# Interface edits in a nanobody against a YlmC/YmxH family sporulation protein

Target, a YlmC/YmxH family sporulation protein from Eubacteriales: MVRSSELKQMEVVDVTDGKRLGMIKDLEIDLKQGKIISIVVPAPGNFFSLLLKEKVIVIPWDKIVTIGEDVILVNTEGMHISPR

Starting nanobody, numbered sequentially along the chain: QVQLVESGGGLVQPGGRLRLSCAASGFPDTYDILQWYRQSPGTERELVAAIDIESGKTDYGDSVKGRFTISRDNAKTTVYLEMNSLKPEDTATYYCSALKGTNEYWGRGTQVTVSS

Backbone model:
């Protein structure tokens, strides 16, 4: 049993290259089904650009490979940066 | 395999201009953002300009606003940095960087030197 606040403190790691993607920024939830459908992480990039401040990577739940205690392993092959 | 190749660097007098190019190849589909960074010895890399490839929206570092313009060609394979009113403090190695999803790709860099 995990609270959403605990999920959002976990580090997301990409299995395709071992890159650390940062902490979960947000969750997308299907309210009809009561399911988390995606986790949201910050897009890579610099700290000053307005283009990137509001952009994220939305990772569908089915791209999660493993959920550990401190780390979530994901497969990001083919993903794009999304507006928030 | 993804390749980014910068060109157009060189030596120019203060007040001069240069046009840098970044040619991108090897992406299976498009990429998301192209950025220009610069770095002088002993300093951290500084973001100069960025462009969203799909929308064409741009952003600039404060030190170059009004002097530099980033753009892309119609095929979206080459991104340009027009540098006008160049100053000695613009002297740096300029790198292009492409973002696709969680991945960041880098070119080798091209030298720009602004000196009398």
């Amino acid at each position: 049993m995990v609270r959403s606040s605990e999920l959002k403190q976990m580090e997301v790691v990409d299995v395709t290259d071992g890159k650390r993607l940062g902490m979960i920024k947000d969750l997308e939830i299907d309210l009809k089904q009561g399911k988390i459908i995606s986790i949201v992480v910050p897009a890579p990039g610099n700290f000053f650009s307005l283009l990137l401040k509001e952009k994220v990577i939305v990772i569908p739940w089915d791209k999660i490979v493993t959920i550990g205690e401190d780390v979530i392993l994901v497969n990001t092959e083919g993903m794009h940066i999304s507006p928030r | 395999q993804v390749q980014l190749v910068e060109s157009g660097g060189g030596l120019v007098q203060p007040g001069g201009r240069l046009r840098l190019s970044c040619a991108a190849s090897g992406f299976p589909d498009t990429y998301d953002i192209l950025q220009w960074y610069r770095q002088s010895p002993g300093t951290e890399r500084e973001l100069v300009a960025a462009i969203d490839i799909e929308s064409g929206k741009t952003d600039y570092g404060d030190s170059v606003k009004g002097r530099f313009t980033i753009s892309r060609d119609n095929a979206k394979t080459t991104v340009y940095l027009e540098m006008n009113s160049l100053k000695p403090e613009d002297t740096a190695t300029y790198y292009c960087s492409a973002l696709k999803g969680t991945n960041e790709y880098w070119g080798r860099g091209t030298q720009v030197t602004v000196s009398s």

All structures and outcomes here are computed predictions of the binding interface, not measurements.

## D29F and L99M

This pair is predicted to reduce affinity. Before the edits, binder Asp29 in CDR1 hydrogen-bonds to target His80, and binder Leu99 in CDR3 rests against target Leu52 and Ile81. A phenylalanine side chain cannot supply that bond, but the mutant has no reliable placement, so the cause is uncertain. The starting design stays.

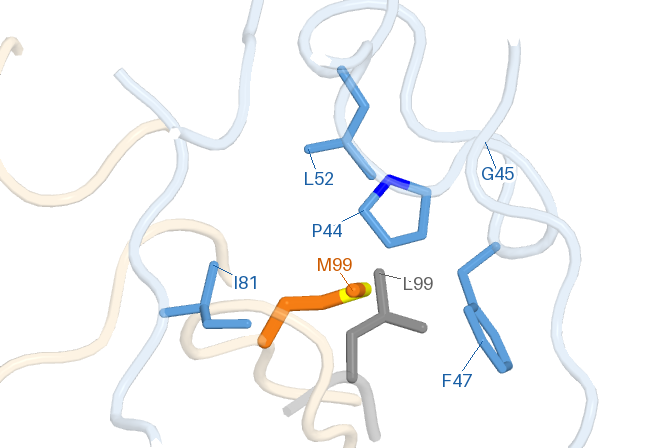
L99M beside target Pro44, Phe47, Leu52 and Ile81, with the old side chain gray, the new one orange and target residues blue. In every panel, a dashed line is a polar contact in that particular model; a bond that most other predictions lack is treated as absent in the text.

## K57E and T102F

If tested, this mutant should come out far ahead of the starting design. In CDR3, Phe102 gives up threonine's hydrogen bonds to target Asp14 and Thr76 but keeps the backbone bond to Lys19. Its packing extends from target Leu21, Ile57 and Thr76 to include Val41, Ile59 and Met79, suggesting that the ring fills a hydrophobic pocket. In CDR2, Glu57 settles against target Leu51, which lysine only grazes. Both edits carry forward, their contributions unseparated.

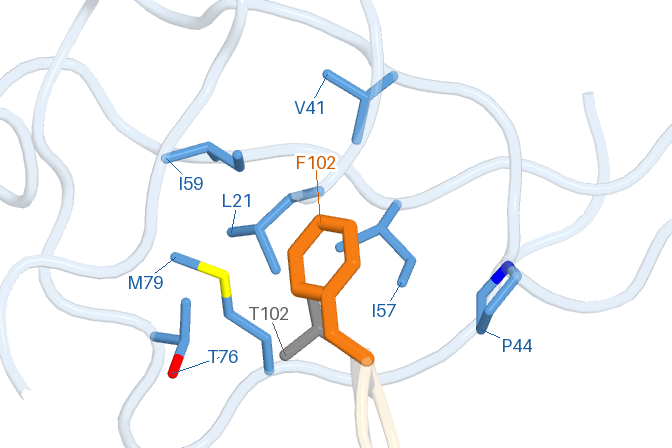
T102F among target Leu21, Val41, Ile57, Ile59, Thr76 and Met79.

## I51M, S55D and K100L

With these edits, modelled binding is stronger than for the best design so far. In CDR2, Met51 still only brushes target Leu51, and Asp55, like serine, finds no lasting partner. In CDR3, Leu100 replaces lysine against target His80. Binder Asp52 gains packing against target Lys55, while binder Asp29 loses its bond to His80. These contacts do not clearly explain the gain. All three edits are kept.

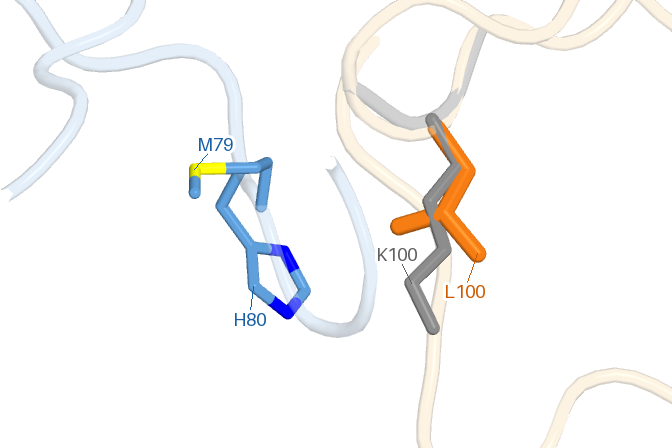
K100L beside target Met79 and His80.

## D32E, L100W and F102Y

Engineered into the best design so far, these edits are expected to loosen binding greatly. Binder Asp32 in CDR1 hydrogen-bonds to target His80 and the Ile81 backbone, binder Leu100 leans on that histidine, and binder Phe102 occupies the pocket. Each replacement is larger, so crowding is plausible, though the mutant's position is unresolved. None is kept.

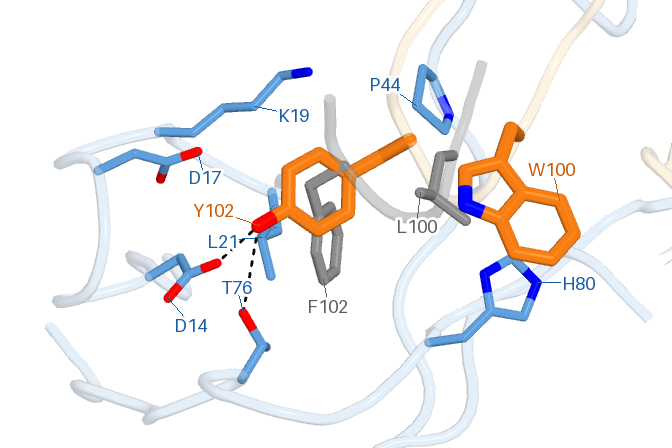
F102Y and L100W with target Asp14, Lys19, Leu21, Thr76 and His80.

## D59E and F102D

Assuming the binder acquires this pair, the predicted complex is much less stable. Glutamate lengthens the CDR2 side chain that hydrogen-bonds to the backbone of target Leu50, while aspartate replaces the pocket-filling ring with a charge. Burying that charge is probably costly, but no dependable pose confirms it. The pair is dropped.

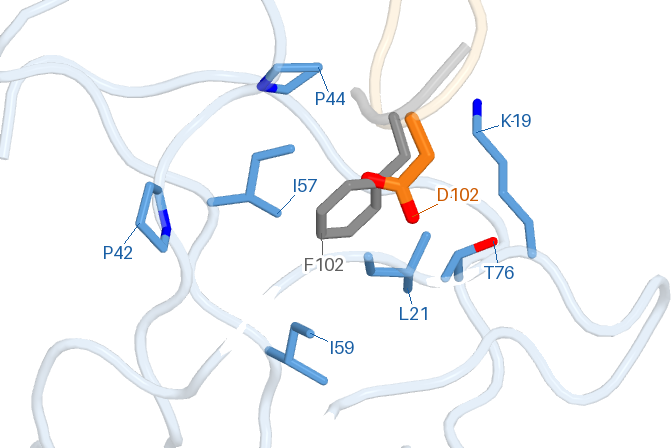
F102D, laid onto the earlier design's pose, among target Leu21, Ile57, Ile59 and Thr76.

## I33L and T58I

The prediction for these edits is strongly affinity-reducing. Binder Ile33 in CDR1 lies against target Leu51, Leu52 and Lys55, whereas binder Thr58 in CDR2 scarcely reaches Leu51. Branching at position 33 may matter, but the mutant cannot be placed with confidence, and neither edit is isolated. Both are discarded.

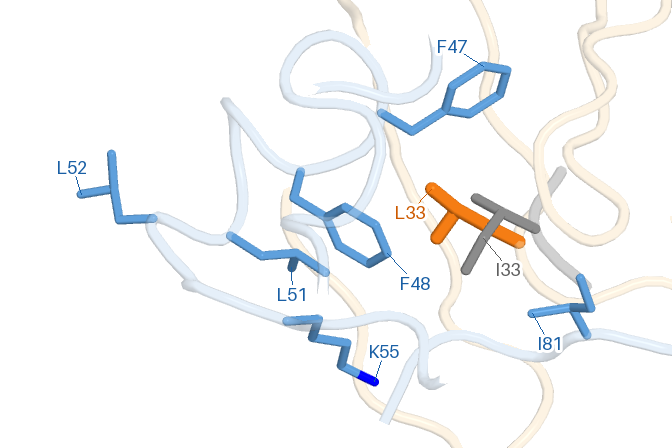
I33L near target Phe47, Leu51, Leu52, Lys55 and Ile81.

## D32R, E57P and G101S

In a test, this mutant should fall far behind the best design so far. Arginine reverses the charge of binder Asp32 beside target His80. Proline removes the binder Glu57 carboxylate, which by now forms a salt bridge with target Lys55. Serine adds bulk where CDR3 Gly101 skims target Pro44, Ile57 and Met79 to Ile81. With the binding mode uncertain, any could contribute, and none carries forward.

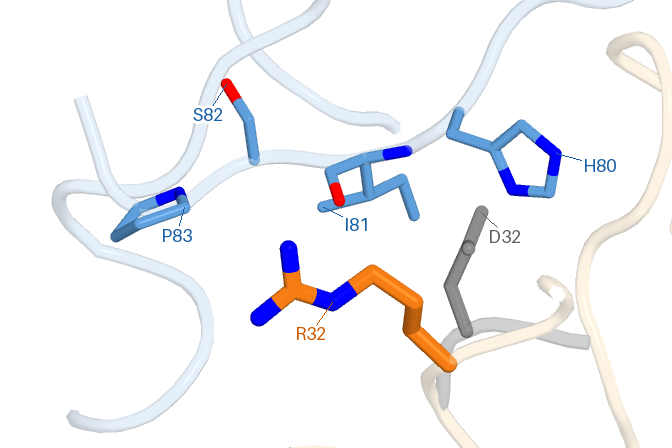
D32R, laid onto the earlier design's pose, beside target His80, Ile81, Ser82 and Pro83.

## L99V and L100Y

With this CDR3 pair, computed binding comes out much weaker. The shorter Val99 meets target Phe47 instead of Leu52 and Ile81, while Tyr100 retains leucine's contact with target His80. Binder Asp29 regains its bond to that histidine, but binder Asp52 loses packing against target Lys55. Reduced reach at position 99 may contribute. Both leucines stay.

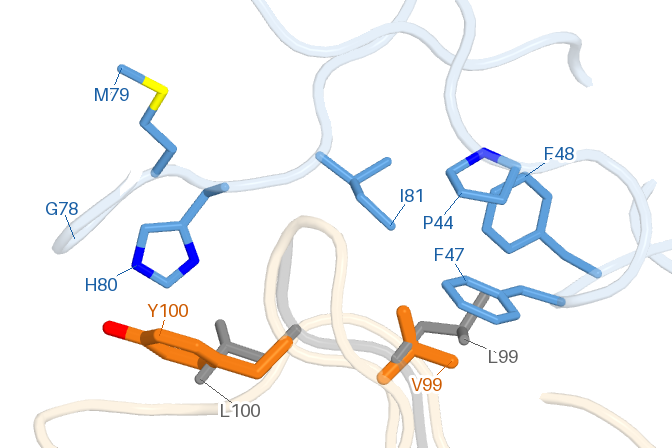
L99V and L100Y with target Pro44, Phe47, His80 and Ile81.

## E57K, L100K and F102V

Introduced together, these edits are predicted to loosen binding sharply. The binder's lysines return, removing the acid paired with target Lys55 and the leucine against target His80. Valine is probably too short to reach target Val41 and Ile59 as phenylalanine does, although no trustworthy pose emerges. The edits are rejected.

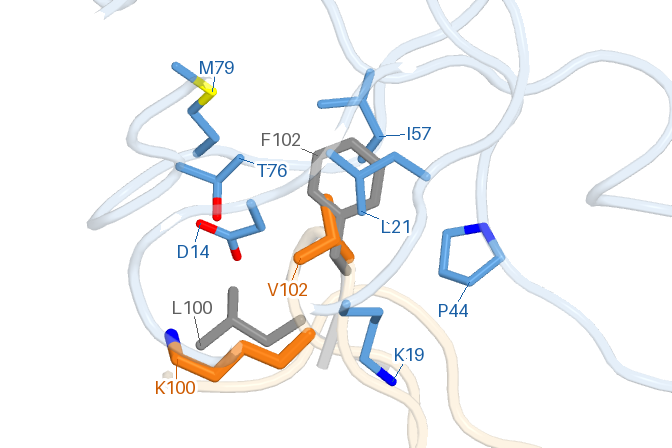
F102V and L100K with target Leu21, Ile57, Thr76 and Met79.

## G101E and F102Q

If the binder takes on these edits, the complex is expected to be far less stable. Glutamate adds charge and volume where glycine passes close to the target, and glutamine offers a polar amide to the largely hydrophobic pocket. Both seem poorly suited, but the new contacts cannot be established. Neither is retained.

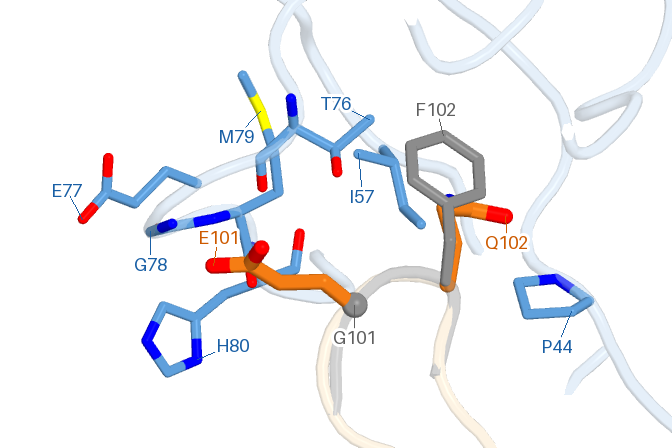
F102Q and G101E, laid onto the earlier design's pose, near target Pro44, Ile57, Thr76 and Met79.

## L99I, L100K and F102L

This CDR3 combination is predicted to reduce affinity greatly. It reshapes the side chain against target Leu52 and Ile81, restores a charge beside target His80, and removes the pocket's aromatic occupant. Hydrophobicity alone may be insufficient at binder positions 99 and 102, though the lysine and an uncertain pose cloud that inference. The best design so far stands.

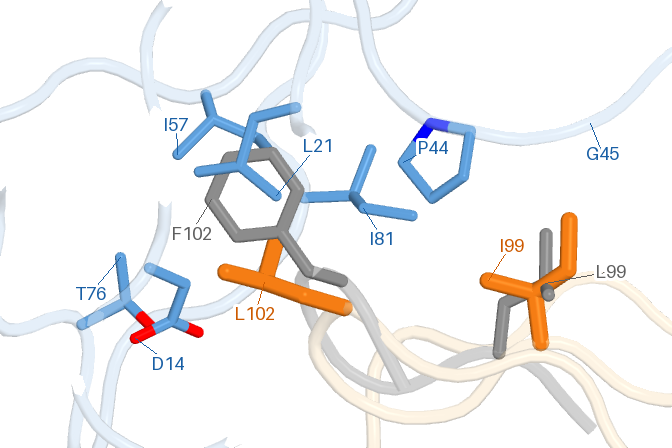
F102L and L99I with target Leu21, Pro44, Ile57, Thr76 and Ile81.

## T30Q and T58N

If tested, this mutant should come out ahead of the best design so far. Gln30 in CDR1 only grazes target His80, as threonine does, and Asn58 trades a glancing contact with target Leu51 for similar ones with Ser49 and Leu52. The benefit may be indirect: binder Asp29 now lies against and hydrogen-bonds to target His80, and binder Leu99 reaches target Pro44, although binder Glu57 loses its salt bridge. Both edits carry forward.

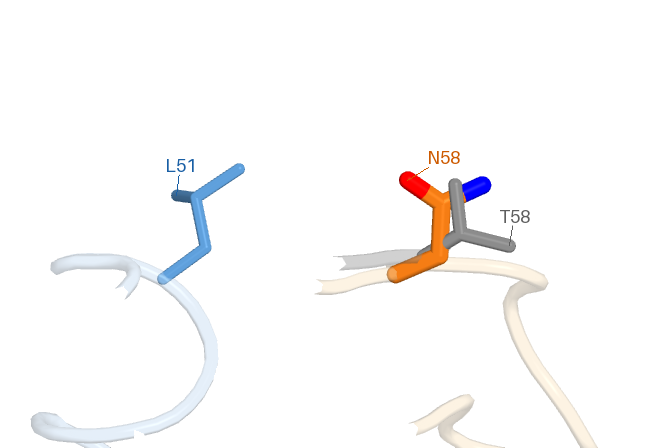
T58N beside target Leu51.

## D29I and L99M

With these edits, predicted binding is much weaker. Ile29 loses aspartate's hold on target His80, and Met99 keeps target Pro44 and Phe47 but exchanges Ile81 for Pro83. The binder shifts, separating its Ile33 from target Ile81 and its Leu47 and Ala50 from target Phe47. These scattered losses probably explain the decline. The pair is set aside.

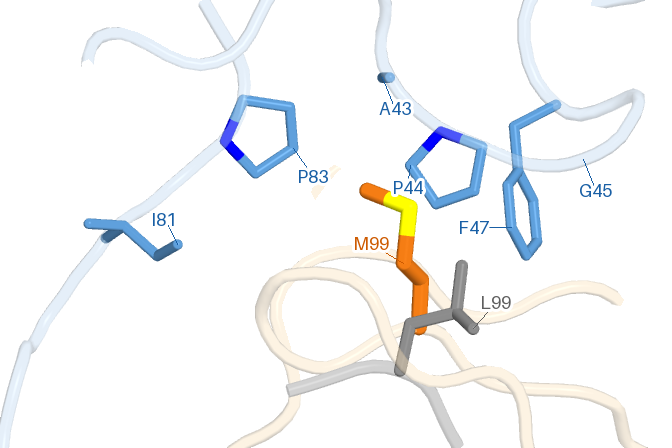
L99M among target Pro44, Phe47, Ile81 and Pro83.

## D59M, L99M and N103W

Built into the best design so far, these edits greatly loosen modelled binding. Binder Asp59 at this stage hydrogen-bonds to the backbone of target Phe48 and Ser49, a role methionine is ill suited to. Binder Leu99 contacts target Pro44, Phe47 and Ile81, while CDR3 Asn103 has no consistent partner. Without a reliable mutant pose, the cause remains open. None is adopted.

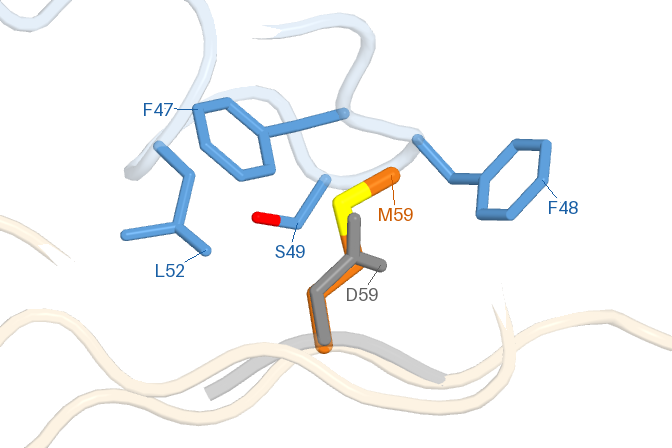
D59M, laid onto the earlier design's pose, beside target Phe47, Phe48, Ser49 and Leu52.

## D29S and F102L

Assuming these edits are made, the computed complex is far less stable. Ser29 hardly reaches target His80 and loses the hydrogen bond. Leu102 keeps the backbone bond to target Lys19 but contacts Asp14 and Pro44 in place of Val41 and Ile59, suggesting poorer pocket filling. The binder also moves, losing packing against target Phe47 and Ile81. Both edits are dropped.

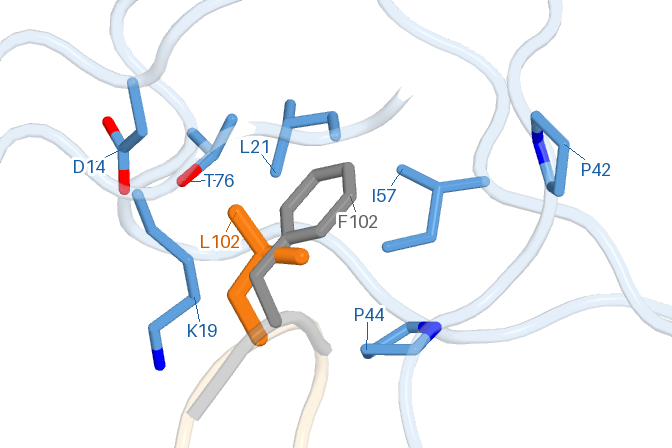
F102L among target Asp14, Lys19, Leu21, Pro44, Ile57 and Thr76.

## E57R and L100K

The predicted effect of this pair is a large loss of affinity. Arg57 preserves contact with target Leu51, but Lys100 leaves target His80 and merely brushes Met79. In the shifted pose, binder Asp29 releases His80 and binder Ile33 releases target Phe47. Added positive charge near target Lys55 may be unfavorable. Neither edit is kept.

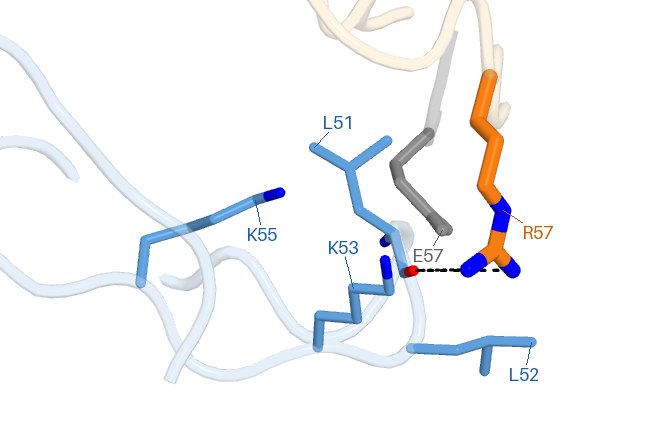
E57R beside target Leu51, Leu52, Lys53 and Lys55.

## Final design and target preferences

The best design overall combines T30Q, I51M, S55D, K57E, T58N, K100L and T102F. Its interface is confidently modelled, and it is predicted to bind far better than the starting nanobody.

Final sequence: QVQLVESGGGLVQPGGRLRLSCAASGFPDQYDILQWYRQSPGTERELVAAMDIEDGENDYGDSVKGRFTISRDNAKTTVYLEMNSLKPEDTATYYCSALLGFNEYWGRGTQVTVSS

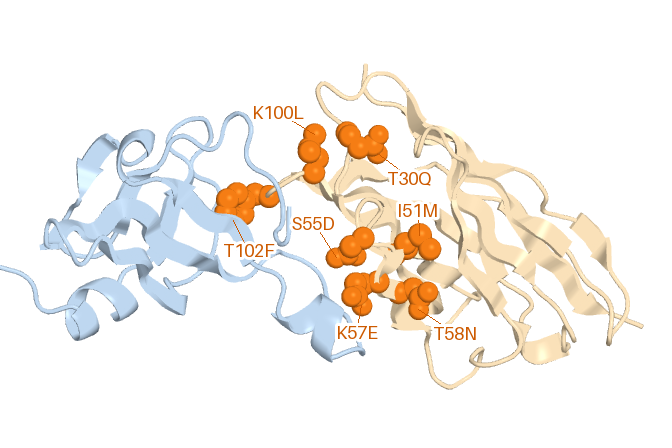
The final complex, with the target pale blue, the binder pale orange and side chains that differ from the start as orange spheres.

Because every mutant combines edits, preferences at single positions are inferences. The predictions favor phenylalanine at binder position 102, against target Leu21, Val41, Ile57, Ile59 and Thr76. They also favor binder Leu99 against target Pro44, Phe47 and Ile81, binder Leu100 against target His80, and glycine at binder position 101. Binder Ile33, Gln35, Leu47 and Ala50 complete the packing around target Phe47.

Short acidic side chains suit the polar contacts: binder Asp29 and Asp32 at target His80, binder Asp52 and Asp55 at target Lys55, and binder Asp59 at the backbone of target Phe48 and Ser49. In the binder, the predictions argue against replacing Asp29, Asp32 or Asp59, reshaping Ile33 or Leu99, putting positive charge at 57 or 100, enlarging Gly101, or making residue 102 smaller or more polar.